Substitutions in a minibinder against bacterial methionine–tRNA ligase

The surface that this binder covers on bacterial methionine–tRNA ligase consists mostly of loops, with some strand and helix, and mixes hydrophobic side chains with charged groups and exposed backbone. The 70-residue binder lays two helices and their connecting loop across it.

Target sequence: MTESDNHPLPTSTSDSDQISSAEVPRATPEVDTRITIDEFMKVELRVAKVVTAERVPKSKKLIKLEVDLGSEVRVVVAGIAGAYEPEALVGRTVVVVANLKPAKLMGVESNGMVLAASLEGDVPMLVGFGDQPPTLGARVR

Starting binder sequence: SSSSSSDLADFLEFFKQAMKLAPVITAILARNGAKVDGITDPEENRKALAGILQGFENMMKAFEDDLKDS

The two are predicted to dock like this:
């Protein structure tokens, strides 16, 4: 009997704090994975909407996106052509890493990075928010 | 000019920064209800967000492959 009915703490599983104490003997994973407050604050993720999308000339894998951050439209290049048709991208909500230094990718300057995950093989899967996205330009924090 | 070589160095630094922050990015996405395209189950979605680091690596490889083929 799980008490998941508005009761957030199941009594049968809350007793196990076992993992927190096990990590002390092997300090490297916890020491290596901790970040400073400053490193955390450097991450600037923003909600954006794809306004235009087109393949980068002479590229098999790169798509040039114009993404609307609410306050501006930016050009972002993404290696997602293997999984996405440009037409299917227009209107889609994406998450942009907004505070990266610009980079030129196949002759196109990219002012940020669109987030995608991969699980199996090389197939990218865009990150978004489904049918009810946050306001454009909202900081994802 | 030599912009091609300079662009490669900037490109590698660009992705190195992103990959360094991948664990933080994954955590932020998870707590804000971000969704990986094609996944509707919340638990599968949470596991898929852990694939952000691999996503950065695959995107970097896609660009490298285009440079070699161009």
């Amino acid at each position: 009997m799980t008490e998941s009915d508005n009761h957030p703490l199941p009594t049968s599983t809350s007793d196990s704090d076992q993992i927190s104490s096990a990590e002390v003997p092997r300090a490297t994973p916890e020491v290596d994975t901790r970040i400073t407050i400053d490193e955390f604050m450097k991450v600037e993720l923003r909600v954006a909407k794809v306004v235009t999308a087109e393949r980068v000339p002479k590229s098999k894998k790169l798509i040039k996106l114009e993404v609307d951050l609410g306050s501006e439209v930016r050009v972002v290049v993404a290696g997602i052509a293997g999984a996405y048709e440009p037409e299917a991208l227009v209107g889609r909500t994406v998450v942009v890493v907004a505070n990266l230094k610009p980079a030129k990718l196949m002759g196109v300057e990219s002012n940020g990075m669109v987030l995608a995950a991969s699980l199996e093989g090389d197939v990218p899967m865009l990150v978004g928010f489904g049918d009810q996205p946050p306001t454009l330009g909202a900081r994802v924090r | 000019s030599s912009s091609s070589s300079s662009d490669l160095a900037d490109f590698l630094e660009f992705f190195k920064q992103a990959m360094k922050l991948a664990p933080v990015i994954t955590a932020i996405l998870a707590r804000n209800g971000a969704k990986v395209d094609g996944i509707t189950d919340p638990e599968e979605n949470r596991k898929a967000l852990a694939g952000i680091l691999q996503g950065f690596e695959n995107m970097m490889k896609a660009f490298e492959d285009d440079l070699k083929d161009s």

All structures and outcomes here come from computation, and no affinity has been measured. Each mutant is built on and compared with the current lead, initially the starting design. Substitutions are always in the binder; abbreviated residues belong to the target unless marked as the binder's.

1. Leucine 21 to tryptophan, isoleucine 28 to aspartate and valine 36 to tryptophan replace residues touching, respectively, Val43, a patch including Phe40, Leu45 and Val140, and Ala117 with Met125. The predicted verdict is greatly reduced binding. No reliable placement emerges, so a buried charge or excess bulk can only be suspected.

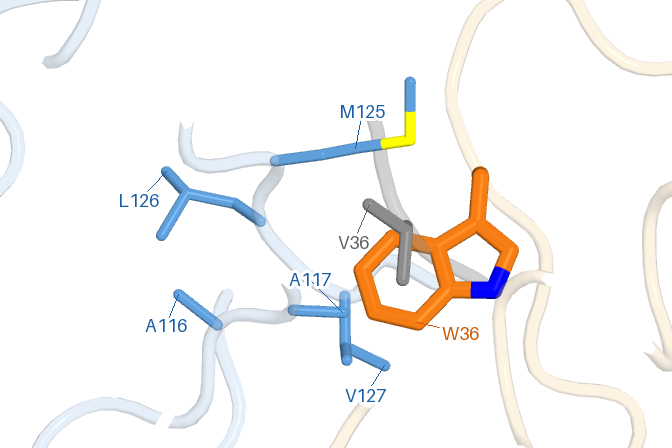
Valine 36 to tryptophan near Ala117, Met125 and Val127, with the old side chain gray, the new one orange and target residues blue. Throughout, dashed lines are the polar contacts of just the one model drawn; some don't hold up in repeat predictions, and the text doesn't count them.

2. Aspartate 7 to tryptophan, alanine 62 to arginine and phenylalanine 63 to glutamine alter contacts with Lys104, Lys61 and the Leu62, Leu105 and Met106 cluster, respectively. In the model, this seems to hurt binding severely. The arginine forms a salt bridge with Asp122 and the tryptophan reaches Leu105, but the glutamine only grazes the cluster. Lost aromatic packing may outweigh those additions.

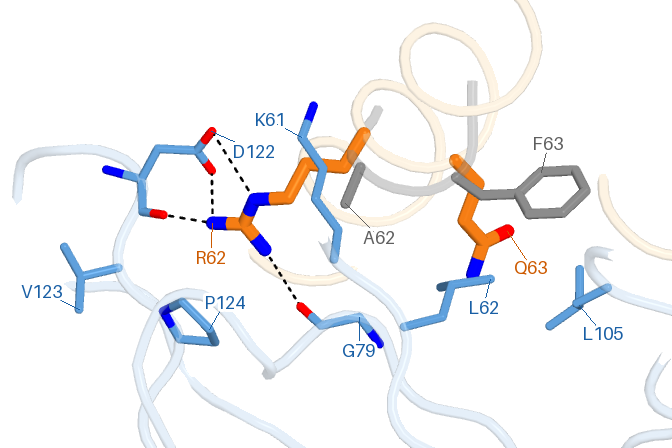
Phenylalanine 63 to glutamine and alanine 62 to arginine, with Lys61, Leu62, Leu105 and Asp122.

3. Arginine 31 to glycine, glycine 51 to alanine and aspartate 66 to glutamate change hydrogen-bond partners of Arg141, Ser118 and Ser59, respectively. Predicted affinity goes down. The bonds to both serines survive, whereas the new glycine leaves the Arg141 backbone unengaged. That loss, or glycine's weak helix propensity, may contribute.

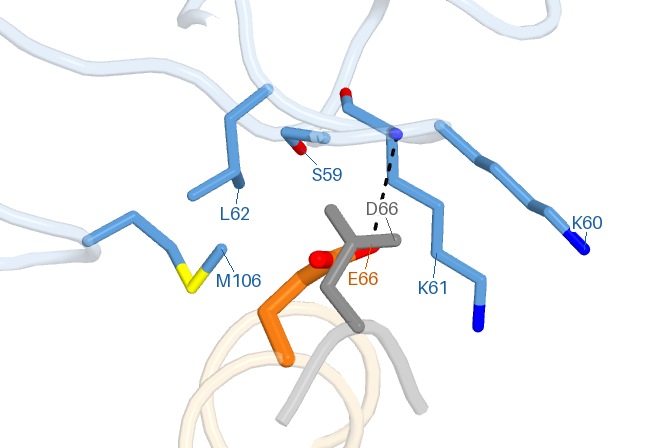
Aspartate 66 to glutamate, with Ser59, Lys61, Leu62 and Met106.

4. Valine 24 to lysine changes a residue lying against Ile35, Phe40 and Val43, while alanine 34 to histidine and aspartate 69 to serine alter a Phe129 contact and a Lys60 salt bridge. The computed outcome is a loss of binding. The histidine adds contacts, but the lysine retains only Phe40 and the salt bridge disappears. Packing also thins along the first helix, suggesting a poorer seat.

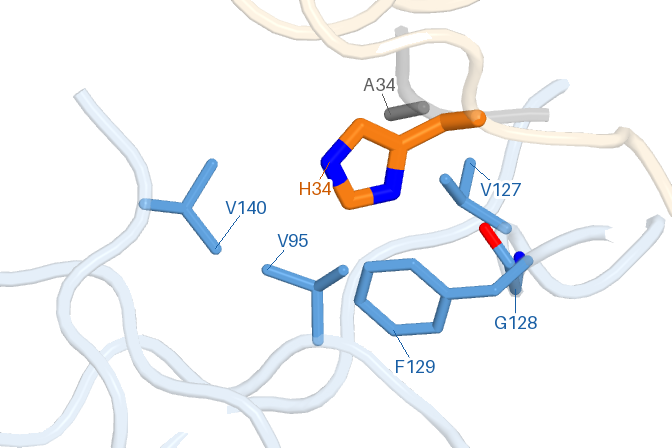
Alanine 34 to histidine, with Val127, Gly128, Phe129 and Val140.

5. Glycine 33 to isoleucine, at the fringe of Phe129, accompanies glycine 51 to serine and glutamine 54 to histidine, both at Ser118. The modelled verdict is reduced binding. The serine still bonds to Ser118, but the backbone-to-backbone pairing goes, and binder Ala34 leaves Phe129. These small shifts do not single out a cause.

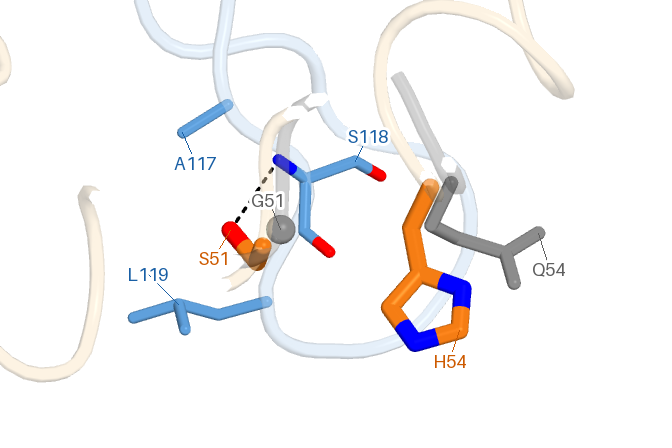
Glycine 51 to serine and glutamine 54 to histidine, with Ala117, Ser118 and Leu119.

6. Phenylalanine 15 to serine, leucine 29 to aspartate and aspartate 65 to glutamate come together. The phenylalanine rests on Met113, the leucine on Val95, Leu115 and Val127, and the original aspartate skims Lys61. The prediction suggests serious harm to binding. The complex cannot be modelled with confidence; a carboxylate facing hydrophobic residues is a plausible cause, since it must shed water without gaining a partner.

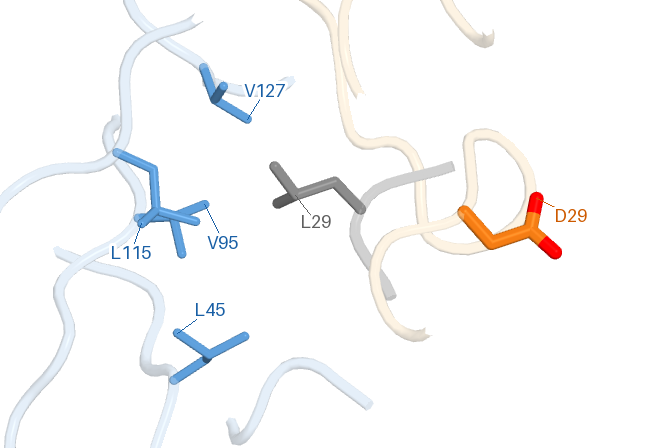
Leucine 29 to aspartate, with Leu45, Val95, Leu115 and Val127.

7. Arginine 31 to glutamate, glycine 33 to isoleucine and phenylalanine 56 to aspartate affect, in turn, the Arg141 bond, a marginal Phe129 contact and packing against Met113 and Leu115. Predicted affinity falls sharply. Without a dependable structure the reason is uncertain, but exchanging an aromatic ring for a charge on hydrophobic surface is probably costly.

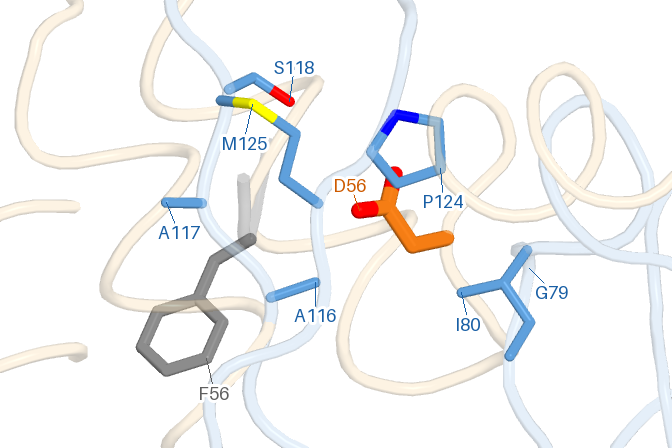
Phenylalanine 56 to aspartate, laid onto the current lead's pose, with Ile80, Ala116, Ala117 and Pro124.

8. Phenylalanine 14 to glutamine, isoleucine 28 to arginine and asparagine 58 to isoleucine alter packing around Leu100 and Met113, the Phe40 patch contact and a Ser118 hydrogen bond, respectively. The expected outcome is no real change in binding. The glutamine and arginine bond to the backbones of Lys101 and Val43, and the new isoleucine meets Asp122, Val123 and Pro124. Gains may offset losses, and none of the substitutions is retained.

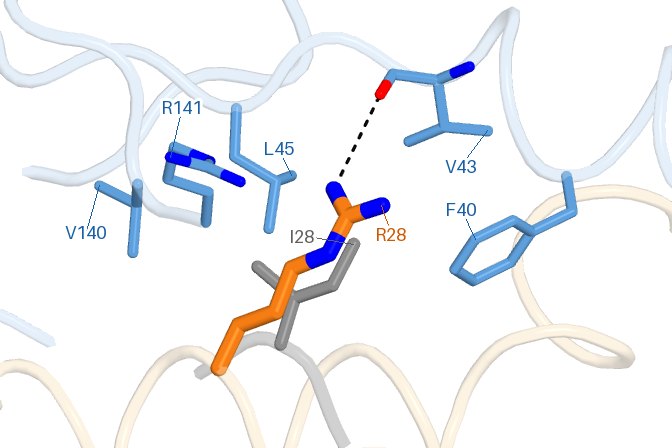
Isoleucine 28 to arginine, with Phe40, Val43, Leu45, Val140 and Arg141.

9. Aspartate 10 to leucine, near Ala103, joins asparagine 32 to valine and aspartate 37 to isoleucine. Binder Asn32 bonds to the Arg141 backbone, and binder Asp37 bonds to Tyr84 and the Leu126 backbone while pairing with the charge of Arg92. The predicted verdict is much weaker binding. The isoleucine keeps the Leu126 bond but cannot form the salt bridge, and the valine loses Arg141. Both polar losses probably matter.

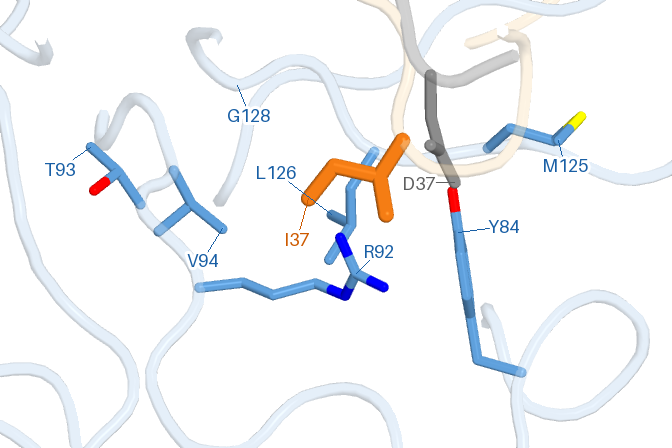
Aspartate 37 to isoleucine, with Tyr84, Arg92, Leu126 and Gly128.

10. Aspartate 37 to phenylalanine, glycine 51 to leucine and alanine 62 to tryptophan enlarge the residues at Arg92, Ser118 and Lys61. Computationally, this seems to hurt binding badly. The phenylalanine touches only Val127, abandoning the polar network, and binder Phe15 and Phe56 lose packing. The added bulk may displace the binder.

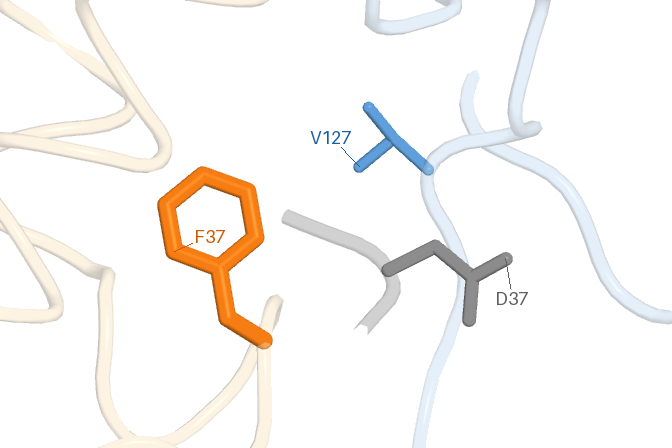
Aspartate 37 to phenylalanine beside Val127, with the old binder laid onto the new pose.

11. Isoleucine 28 to alanine, lysine 35 to arginine and asparagine 58 to isoleucine change residues at the Phe40 patch, at Gly128 and Phe129, and at Ser118. Predicted affinity stays about the same. The arginine preserves the lysine's contacts, the alanine keeps only Val140 and Arg141, and the new isoleucine lies against Asp122 and Pro124. Packing gained at one site may balance that lost at another.

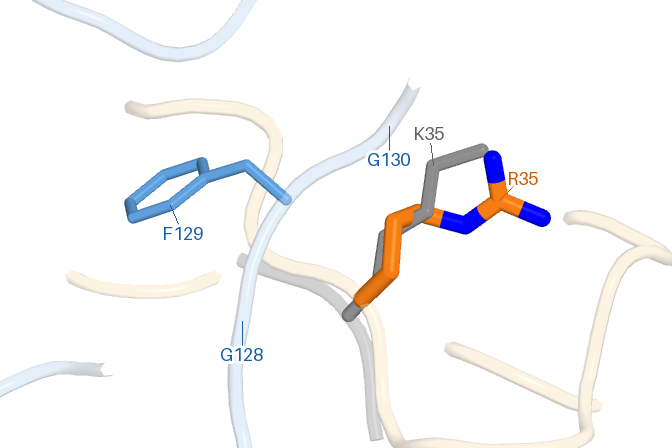
Lysine 35 to arginine, with Gly128, Phe129 and Gly130.

12. Phenylalanine 15 to tyrosine, aspartate 37 to serine and alanine 62 to proline alter contacts with Met113, the Arg92 site and Lys61. The modelled outcome is a loss of binding. The tyrosine leaves Met113, and the serine hydrogen-bonds to Arg92 without replacing the salt bridge or the Tyr84 bond. Either loss could contribute, as could a proline within the second helix.

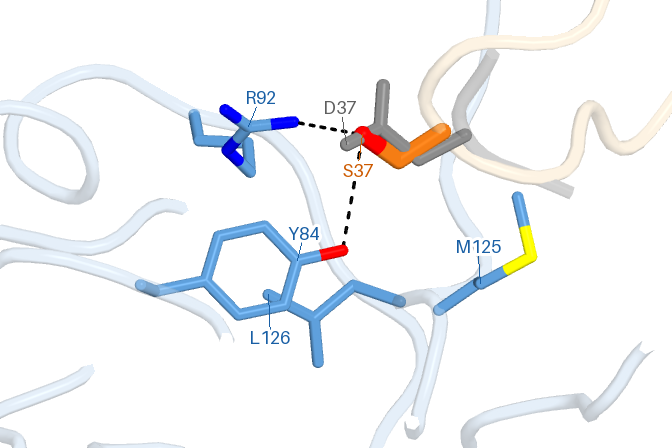
Aspartate 37 to serine, with Tyr84, Arg92, Met125 and Leu126.

13. Aspartate 7 to glutamate and aspartate 10 to leucine, beside Lys104 and Ala103, accompany leucine 29 to alanine at Val95, Leu115 and Val127. The computed verdict is essentially unchanged binding. The glutamate only brushes Lys104, and neither other new residue holds a contact. The packing of binder Leu29 thus appears dispensable here, so any harm from aspartate at that position more likely reflects its charge.

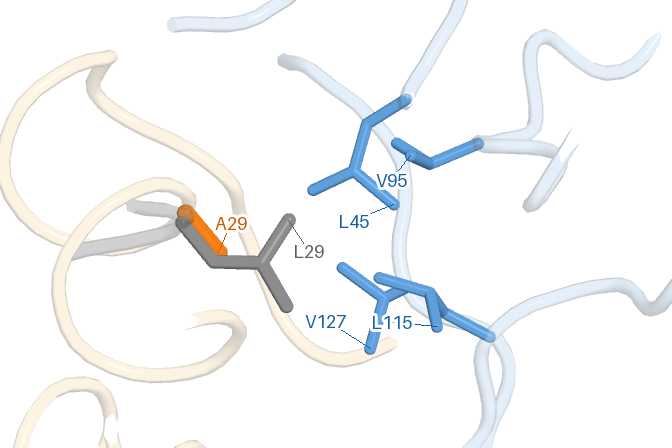
Leucine 29 to alanine, with Leu45, Val95, Leu115 and Val127.

14. Serine 2 to asparagine and serine 3 to tyrosine replace residues with no lasting target contact, and asparagine 58 to isoleucine replaces a partner of Ser118. In the prediction, this seems to help binding, and the mutant becomes the current lead with all three substitutions. The tyrosine reaches Leu105, the isoleucine covers Asp122 and Pro124, and the new asparagine skims Lys104. Added packing probably helps, although the isoleucine brings no net gain in mutants 8 and 11 and cannot take sole credit.

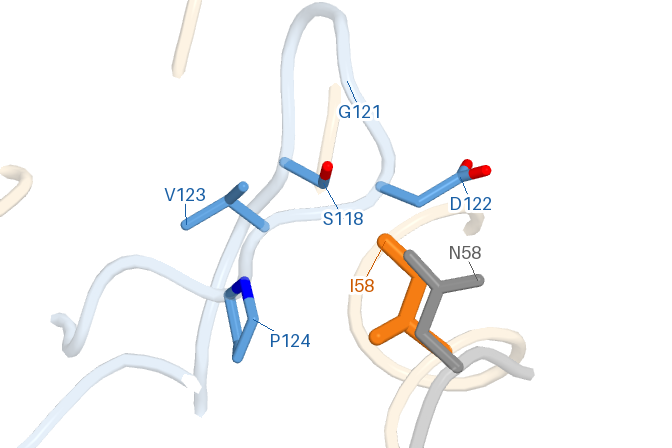
Asparagine 58 to isoleucine, with Ser118, Asp122 and Pro124.

15. Alanine 34 to serine, aspartate 65 to glutamate and aspartate 66 to alanine alter the new lead's Phe129 contact, Lys61 salt bridge and Ser59 hydrogen bond. Predicted affinity holds roughly level, and the lead stands. The serine makes only faint contact, the salt bridge persists, and the alanine sits against Leu62 and Met106, perhaps compensating for the lost bond.

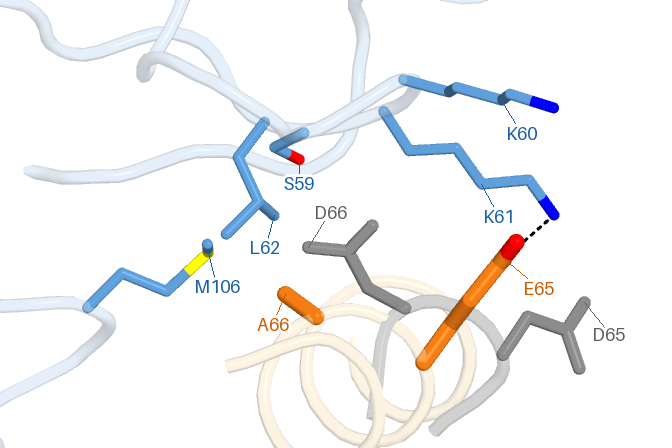
Aspartate 66 to alanine and aspartate 65 to glutamate, with Ser59, Lys61, Leu62 and Met106.

16. Threonine 26 to glutamine changes a residue without a stable partner, alongside aspartate 37 to tyrosine at Arg92 and aspartate 66 to glutamate at Ser59. The expected outcome is a loss of binding. The glutamine remains unengaged and the glutamate keeps Ser59. The tyrosine bonds to Arg92 and the Thr93 backbone but lacks the salt bridge and Tyr84 bond, again suggesting a preference for aspartate.

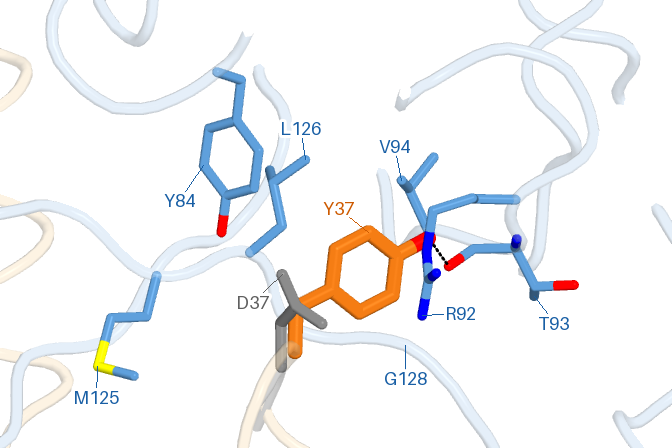
Aspartate 37 to tyrosine, with Tyr84, Arg92, Thr93 and Leu126.

17. Phenylalanine 14 to glutamine replaces a ring against Val97, Leu100 and Met113, together with lysine 35 to arginine, at Gly128 through Gly130, and methionine 59 to glutamine, at Ala116. The predicted verdict is improved binding, and all three pass into the current lead. Binder Gln14 bonds to the Lys101 backbone, binder Gln59 bonds to the backbones of Gly79 and Val114, and the arginine retains Gly128 and Phe129. Satisfying exposed backbone is a likely benefit. The first two substitutions also occur in neutral mutants, which points to position 59 without isolating it.

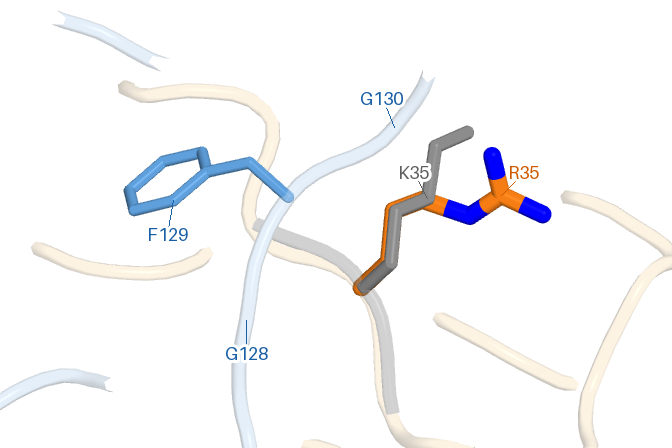
Lysine 35 to arginine, with Gly128, Phe129 and Gly130.

18. Valine 24 to tyrosine and isoleucine 52 to valine alter contacts with Ile35 and Ala117, and serine 70 to glutamine changes the unengaged terminus. The set seems binding-neutral in the model and is not kept. The tyrosine adds Phe40 and a bond to the Thr33 backbone, and the glutamine reaches Met106. Looser packing by the shorter valine may cancel these gains.

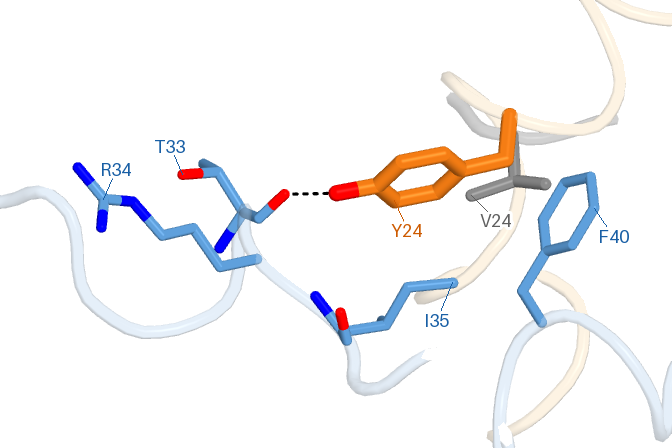
Valine 24 to tyrosine, with Thr33, Ile35 and Phe40.

The best design is mutant 17, predicted to bind far better than the start. It carries serine 2 to asparagine, serine 3 to tyrosine, phenylalanine 14 to glutamine, lysine 35 to arginine, asparagine 58 to isoleucine and methionine 59 to glutamine.

Final binder sequence: SNYSSSDLADFLEQFKQAMKLAPVITAILARNGARVDGITDPEENRKALAGILQGFEIQMKAFEDDLKDS

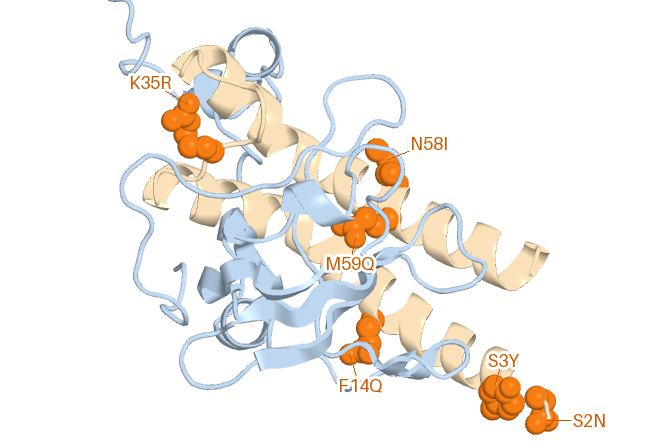
The final complex, with the target pale blue, the binder pale orange and side chains that differ from the start as orange spheres.

Because every mutant combines substitutions, preferences at single positions remain inferences. The predictions favor hydrophobic helix faces, with binder Phe15 and Phe56 over the target's Met113 and Leu115 region and binder Phe63 against Leu62 and Leu105. In the connecting loop they favor backbone pairing with Leu126 and Gly128, and especially binder Asp37 facing Tyr84 and Arg92; every mutant replacing it fares worse. The same holds for binder Gly51, which pairs with the Ser118 backbone.

Around this core, the predictions favor polar side chains that reach target backbone, as binder Gln14, Arg31, Asn32 and Gln59 do, and a nonpolar residue at binder position 58 beside Pro124. Binder positions 28 and 29 can accept alanine, and position 28 even arginine, in the combinations tried. The changes to avoid are aspartate at binder positions 28, 29 or 56, loss of the aromatic ring at 63, and added bulk at 36, 37 or 51.